Designing a minibinder against UDP-N-acetylmuramate--alanine ligase

The target sequence is: MTGSTVLLFSYGTLQKKNVQIANFGRELTGREDALPGYARGIVAIVDPGVAALIGESHYANVEPSSNPEDSVSGTVFEITEEELAAADKYEEAAEYRRISVTLRSGDEAWVYVRA

The starting binder, 68 residues long, is: SMKEVMERVKAYLEENEGIGFEGFKERVEEILEEYREEMRPVLSEEEIERRKAFLMELAKLLYRMQPR

Predicted complex (target, then binder):
Amino acid sequence: MTGSTVLLFSYGTLQKKNVQIANFGRELTGREDALPGYARGIVAIVDPGVAALIGESHYANVEPSSNPEDSVSGTVFEITEEELAAADKYEEAAEYRRISVTLRSGDEAWVYVRA
Amino acid sequence: SMKEVMERVKAYLEENEGIGFEGFKERVEEILEEYREEMRPVLSEEEIERRKAFLMELAKLLYRMQPR
Repeated sequence: MTGSTVLLFSYGTLQKKNVQIANFGRELTGREDALPGYARGIVAIVDPGVAALIGESHYANVEPSSNPEDSVSGTVFEITEEELAAADKYEEAAEYRRISVTLRSGDEAWVYVRA
Repeated sequence: SMKEVMERVKAYLEENEGIGFEGFKERVEEILEEYREEMRPVLSEEEIERRKAFLMELAKLLYRMQPR
């Protein structure tokens, strides 16, 4: 049992080794888990001029689901509290924030969501 | 063109999935400086700066669209 580490859940690009190295300076040790009560959704880009310029009309997101049986599969990583604080600086600059969640395993973890 | 700028930004992001936000912004600023040079003969400096600011915000949106 470690008192100096926390858990970070990723359903996206942080699951890739090159992204882990770029964000944390190392490959992370991960295991499969899931986030209950959330679902992958589709978010429309409302402004058609913006959609045309970026070449995308929609993008995937995760958000709380009205169906309590929904879940989002992903990977949970052990990181230090220092690493979490550094990650907050990256994510805050990109307008992400972290929330505390309970994973399917029963573990409590952090996950970054759009601010 | 503004569309060509966004196509370059999107291609860069696809080729560099691990890039941090600050490094991404630095690359986008380089692309926008090339855009400024291209548009200088036909647009005022004020209009160029407005377009660069708008394009930077679109680039940030594209970056944030990546699932974490």

The site on this bacterial target has a hydrophobic patch at Val50, Leu53 and Ile54, which meets the binder's first and third helices. The binder's tail lies against the target backbone from Ser10 to Leu14, near target Glu91 and Tyr96. Target Lys16, Asn18 and Asn23 form a polar stretch.

All structures and outcomes here are model predictions, and none is an experimental measurement. Each design makes its swaps in the best binder so far, called the template, and is compared with it.

Together, R64H and M65Y are predicted to leave the binder holding the target less tightly. In the template, Arg64 rests on target Ala94, Glu95 and Tyr96, and Met65 on target Glu56 and Tyr59. Rigid rings may fit there less easily than flexible chains, but the design cannot be placed reliably, so its contacts are unknown.

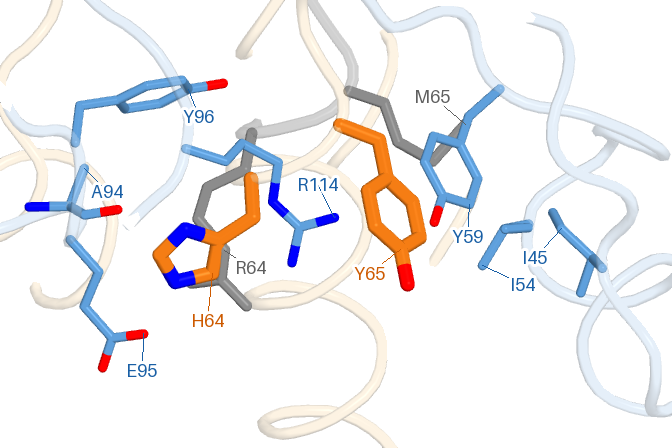
R64H and M65Y near target Tyr59, Ala94 and Glu95, with old side chains gray, new ones orange and target residues blue. These views use one predicted model apiece and draw its polar contacts as dashes; the text goes by what most predictions agree on, which may be fewer bonds.

Provided L58Y and P67M are present, the binder's hold is expected to loosen. Template Leu58 sits on the hydrophobic patch, while Pro67 lies against target Tyr11 and Gly12 and bonds through its backbone to target Thr13. Tyrosine might crowd the patch, or methionine might unsettle the tail; there is no dependable complex to tell us.

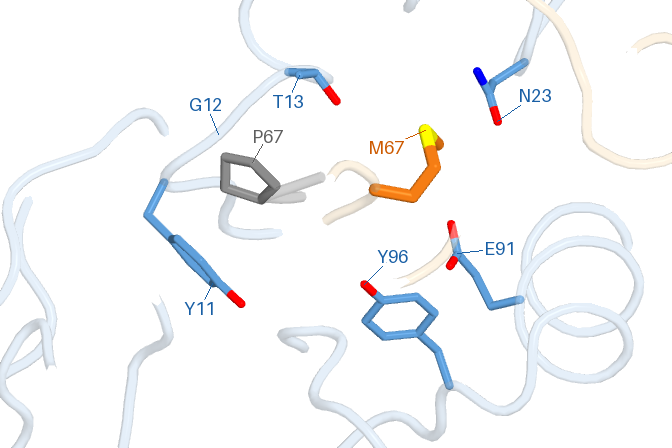
P67M overlaid on the template's pose, near target Tyr11, Gly12 and Thr13.

Computed against the template, G20P with L58V comes out positive for binding. Binder Gly20 has no stable partner, whereas proline touches target Ala22 and Tyr90 and may stiffen its loop. Binder Val58 keeps leucine's partners on the patch, and binder Leu61 now reaches target Ile54 and Tyr59, perhaps because valine leaves more room. Binder Lys10 loses its packing and salt bridge with target Glu56. Neither swap can be credited alone, and both enter the template.

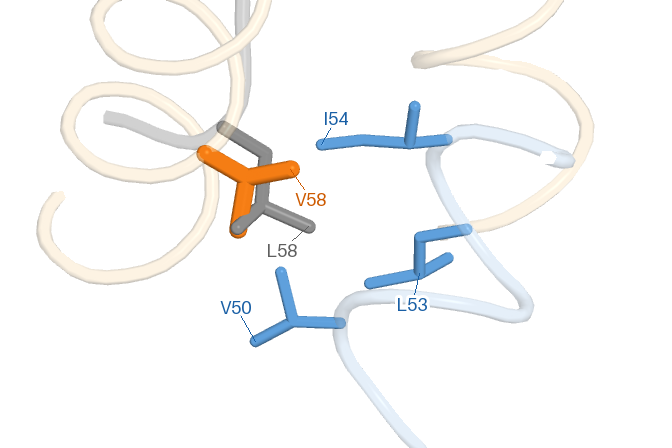
L58V beside target Val50, Leu53 and Ile54.

When binding is examined for Q66P, the predicted result is a gain over the template. Binder Gln66 only grazes target Thr13 and Tyr96, while proline makes a backbone hydrogen bond to that tyrosine. Binder Met65 gains a backbone bond to target Arg114, and binder Pro67 reaches target Ala60, although the bond from binder Arg64 to target Tyr96 and some of Pro67's bonding to target Thr13 go. Proline restricts backbone rotation, so it plausibly holds the tail in a suitable shape. The swap is carried forward.

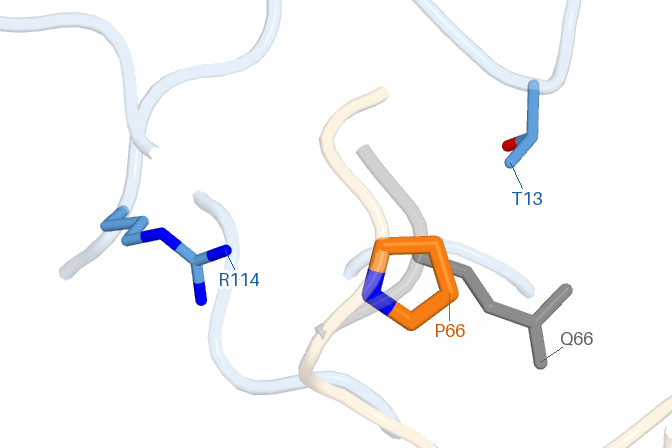
Q66P with target Thr13 and Arg114.

In the M6L and R68M mutant, predicted binding is greatly diminished. Template Met6 touches target Leu53. Binder Arg68 bonds through its backbone to target Ser10, Gly12, Thr13 and Leu14, and also has a hydrogen bond to target Tyr90 and a salt bridge with target Glu91. Methionine lacks arginine's polar, hydrogen-bonding tip, a possible cost, but the new placement is uncertain and M6L may contribute.

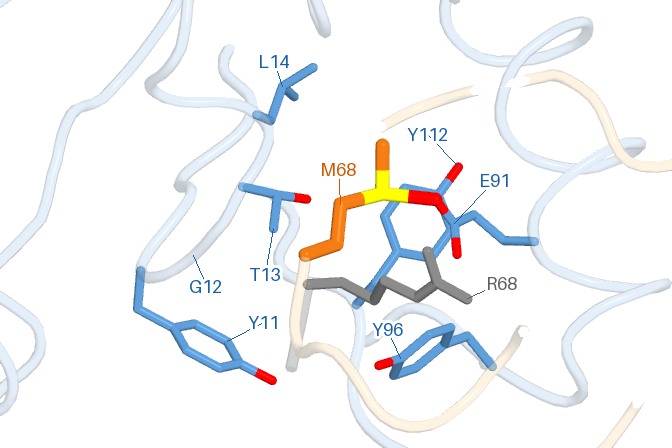
R68M among target Gly12, Thr13, Glu91 and Tyr96.

G18Y probably leaves the binder holding far less tightly, according to the prediction. Binder Gly18 makes a backbone hydrogen bond to target Asn23. Tyrosine also bonds to that residue and packs against it and target Val19, Ala22 and Tyr90, while binder Pro67 trades contact with target Ala60 for added bonding to target Thr13. These contacts do not explain the loss. Perhaps the loop needs a backbone shape that glycine adopts more easily.

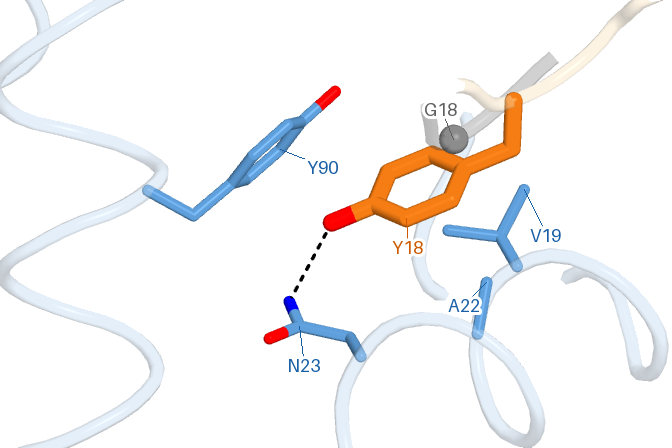
G18Y beside target Val19, Ala22, Asn23 and Tyr90.

With K10L and V58I present, the modelled hold loosens sharply. Template Lys10 hydrogen-bonds to the backbone of target Ile54, which a leucine side chain cannot do. Binder Val58 already fits against the hydrophobic patch, and isoleucine adds bulk there. Either change could matter, and no trustworthy arrangement emerges to separate them.

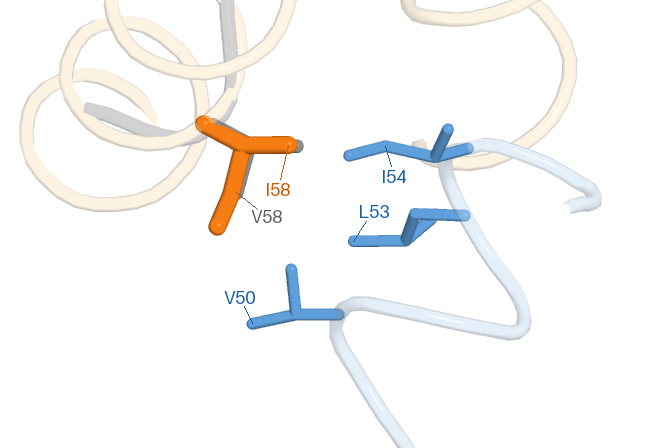
V58I overlaid on the template's pose, with target Val50, Leu53 and Ile54.

Computed against the template, R64W is negative for binding. Binder Arg64 forms a salt bridge with target Glu95. Tryptophan gives this up, while reaching target Tyr59, packing against target Arg114 and bonding to the backbone of target Ala94. Binder Tyr63 also loses target Ala94, and binder Pro66 its bond to target Tyr96. The large ring seems to disturb its neighbours more than its new contacts repay.

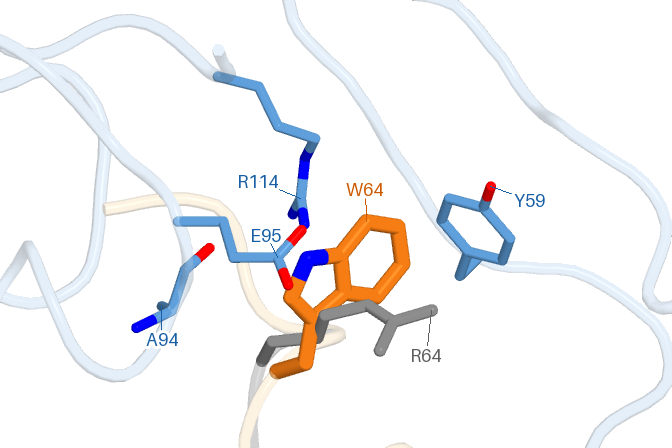
R64W among target Tyr59, Ala94, Glu95 and Arg114.

For the E17H and G18M design, predicted binding shows a large loss relative to the template. Binder Glu17 has a salt bridge with target Lys16 and a hydrogen bond to target Asn18; histidine offers only a hydrogen bond to the lysine. Binder Met18 touches target Asn18 and Val19 but lacks glycine's bond to target Asn23. As with G18Y, replacing glycine may strain the loop, though here the missing charge could also matter.

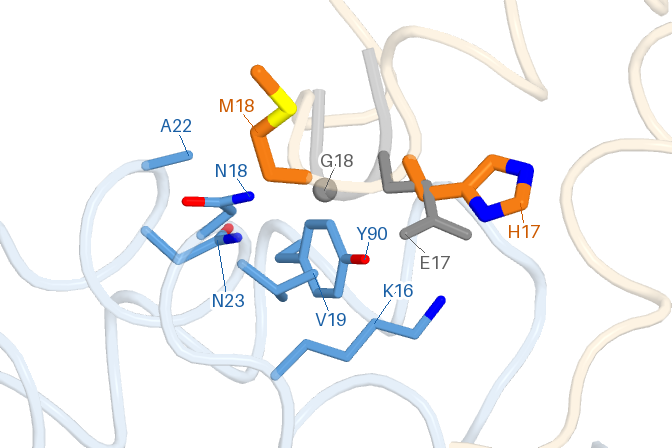
G18M and E17H near target Lys16, Asn18, Val19 and Asn23.

The M65I and P66R mutant has strongly diminished binding in the model. Binder Met65 spans target Ile54 and Tyr59 and bonds through its backbone to target Arg114, whereas the shorter, branched isoleucine keeps only the tyrosine. Binder Arg66 merely brushes target Tyr96, losing proline's backbone bond, and binder Arg68 loses its bond to target Tyr90. This suggests a shifted tail, with neither swap singled out.

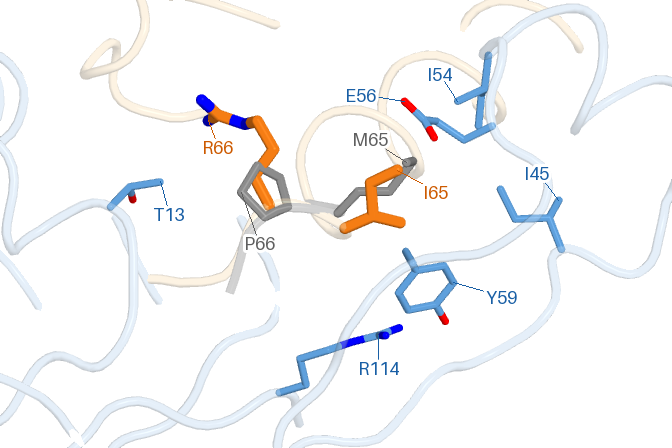
M65I and P66R with target Thr13, Ile54, Tyr59 and Arg114.

Together, K3F and P67E are predicted to leave the binder holding the target more tightly. Binder Lys3 hardly reaches target Leu53, while phenylalanine lays a nonpolar ring against it and target Ala52. Binder Glu67 keeps proline's contacts with target Tyr11, Thr13 and Ala60, adds backbone bonding to that threonine, and forms a salt bridge with target Arg40. Binder Met65 also reaches target Ile45. Hydrophobic cover and charge pairing are each plausible contributors, and both swaps join the template.

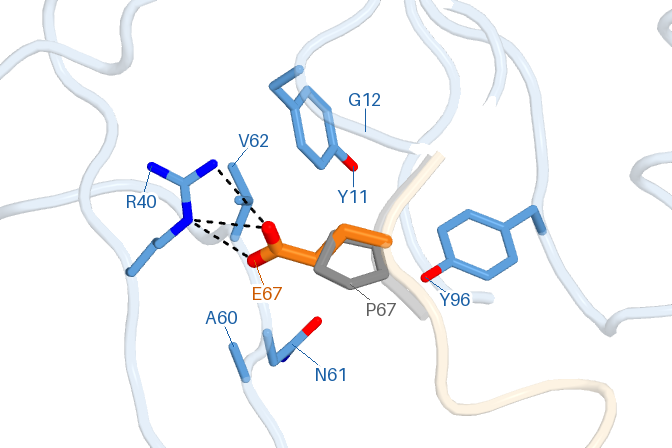
P67E beside target Tyr11, Arg40 and Ala60.

Provided M2E and F3K are present, the hold is expected to loosen. Binder position 2 only skims target Leu53 with either side chain. Returning binder position 3 to lysine removes the packing against target Ala52 and Leu53. That supports a role for phenylalanine, although an effect of the new glutamate cannot be excluded.

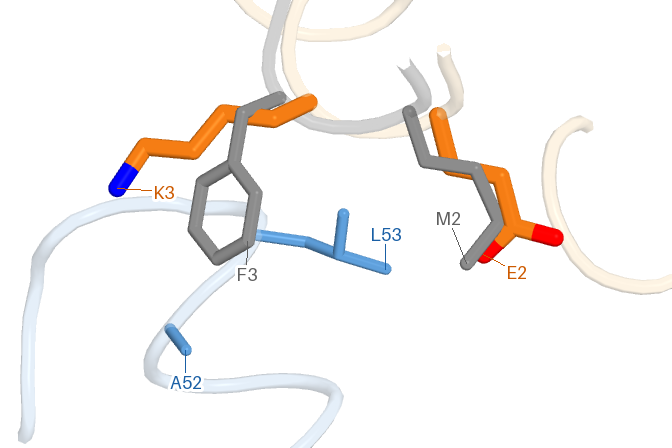
F3K and M2E near target Ala52 and Leu53.

Computed against the template, R64I with R68Q is about flat for binding. Binder Ile64 keeps the packing against target Ala94 and Glu95 and the backbone bond to target Arg114. Binder Gln68 still bonds to target Ser10, Gly12 and Thr13 and touches target Glu91 and Tyr96. The salt bridges to target Glu95 and Glu91 vanish, suggesting that fit and backbone bonding can suffice at these positions. The template stays unchanged.

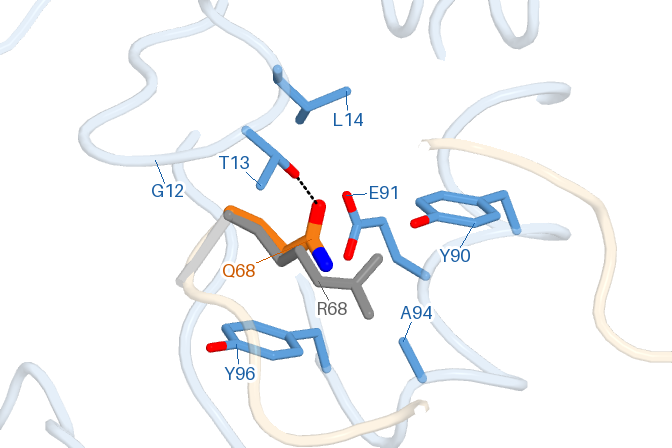
R68Q among target Gly12, Thr13, Glu91 and Tyr96.

When binding is examined for M6F with K10W, the prediction is a large loss. Template Met6 touches target Leu53, and binder Lys10 lies along target Ile54 and bonds to its backbone. Bulky rings on this face of the first helix may overcrowd the patch, but the model settles on no reliable placement that could show it.

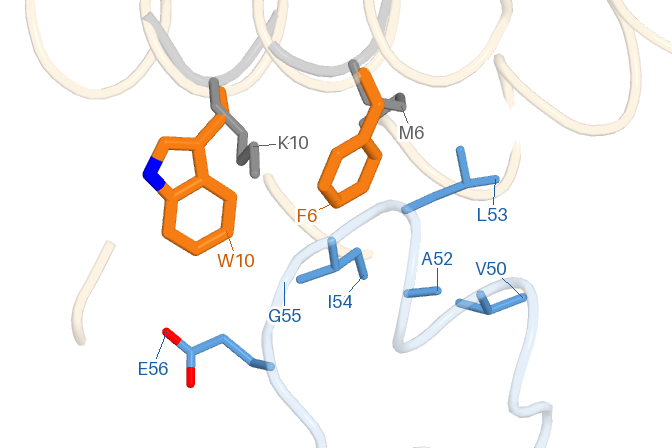
K10W and M6F overlaid on the template's pose, near target Leu53, Ile54 and Glu56.

In the E17A and M65Q mutant, computed binding is greatly diminished. Alanine cannot reproduce the salt bridge from binder Glu17 to target Lys16. Glutamine puts a polar amide where binder Met65 nestles among target Ile45, Ile54, Glu56 and Tyr59. Both changes look costly, though how this design sits on the target is unresolved.

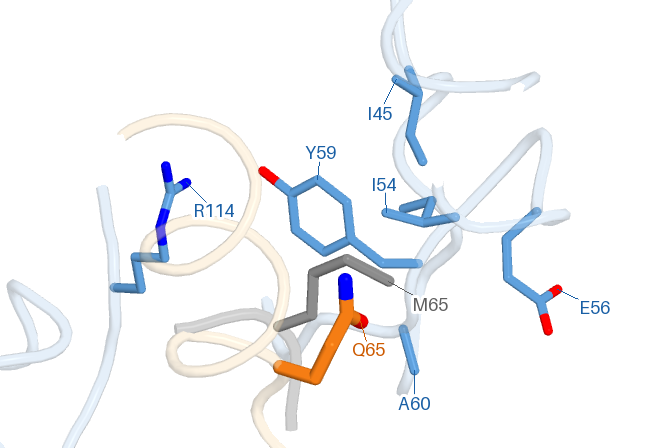
M65Q among target Ile45, Ile54, Glu56 and Tyr59.

R64K with R68H is predicted to leave the binder holding less tightly. Binder Lys64 keeps arginine's contacts, including the salt bridge with target Glu95. Binder His68 keeps the backbone bond to target Thr13 and gains one to target Tyr96, but loses those to target Ser10, Gly12 and Leu14, and meets target Glu91 with a hydrogen bond in place of a salt bridge. Binder Pro66 also loses its bond to target Tyr96, and binder Glu67 its contact with target Ala60. The ring may pull the tail out of line, though the two swaps are not tested apart.

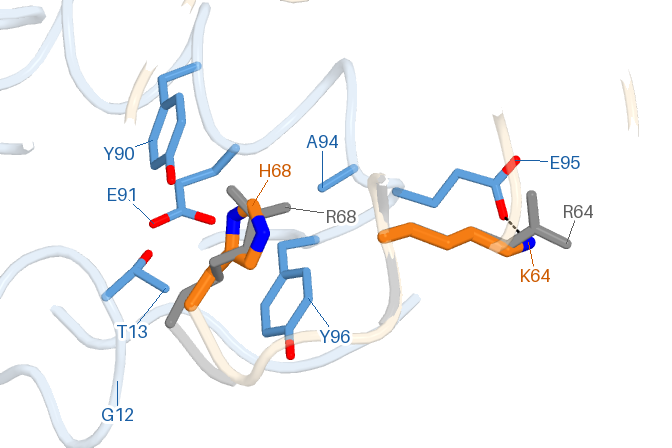
R68H and R64K near target Gly12, Thr13, Glu91, Glu95 and Tyr96.

Provided Y63M and R64E are present, the binder's hold is expected to loosen greatly. Template Tyr63 covers target Ala93 and Ala94, and methionine lacks its flat surface. Glutamate at binder position 64 would face target Glu95 and may be repelled, which could cost more than simply removing a charge. Without a credible modelled complex, both explanations remain inferences.

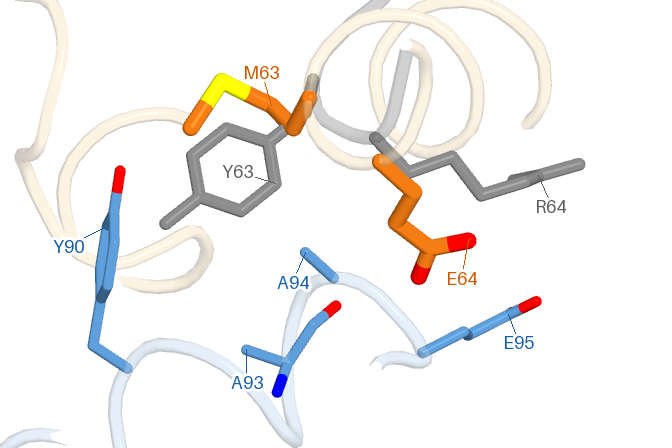
R64E and Y63M overlaid on the template's pose, near target Ala93, Ala94 and Glu95.

Computed against the template, M6Y with P66Q is strongly negative for binding. Binder Tyr6 keeps methionine's contact with target Leu53 and adds target Ile54, but binder Lys10 loses its packing and bond to that isoleucine, and binder Phe3 no longer reaches target Ala52. Binder Gln66 gives up proline's backbone bond to target Tyr96. New contacts elsewhere, such as binder Leu61 against target Ile45, do not appear to compensate. A crowded first helix, a looser tail, or both could account for the loss.

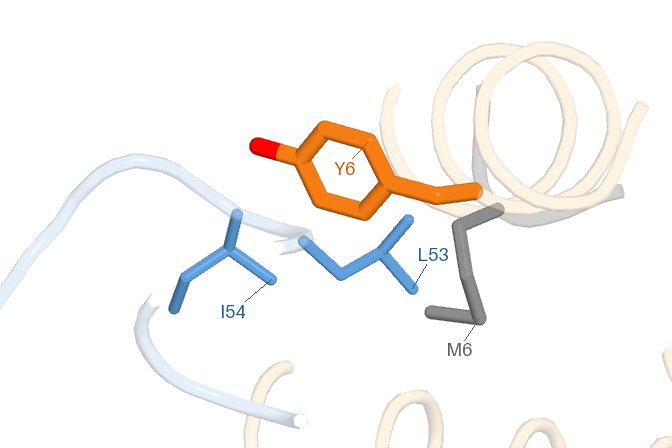
M6Y beside target Leu53 and Ile54.

The best design overall carries K3F, G20P, L58V, Q66P and P67E. It is predicted to bind far better than the starting binder, and its interface is modelled with confidence.

Its sequence is: SMFEVMERVKAYLEENEGIPFEGFKERVEEILEEYREEMRPVLSEEEIERRKAFLMEVAKLLYRMPER

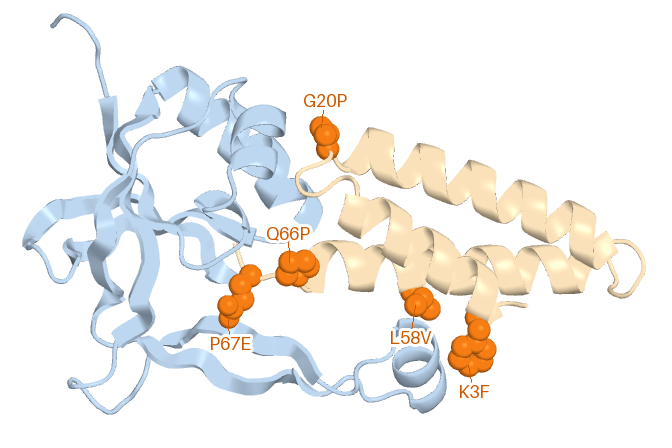
The whole final complex, with the target pale blue, the binder pale orange and the side chains that differ from the start as orange spheres.

Over the target's hydrophobic patch, the predictions favor close nonpolar cover from binder Phe3, Met6, Phe54, Val58 and Leu61, with the flexible Met65 reaching across to target Ile45 and Tyr59 and binder Lys10 bonding to the backbone of target Ile54. Along the polar stretch, they favor an acid at binder position 17 to pair with target Lys16 and glycine at position 18. Nearby, binder Phe21 and Tyr63 lay aromatic rings against target Ala93.

In the binder's tail, the predictions favor proline at 66, glutamate at 67 facing target Arg40, and a flexible polar side chain at 68 that lets the backbone bond along target Ser10 to Leu14. Arginine suits binder positions 64 and 68, but isoleucine and glutamine together do about as well, so fit seems to matter more there than positive charge.

The predictions argue against rings at binder positions 6, 10, 58, 64, 65 and 68, a branched or polar residue at 65, an acid at 64, and replacing Gly18 or Pro66. Most of these cautions come from paired swaps and are tentative. The clearest, each from a single swap, are to keep glycine at 18, to prefer proline to glutamine at 66, and to avoid tryptophan at 64.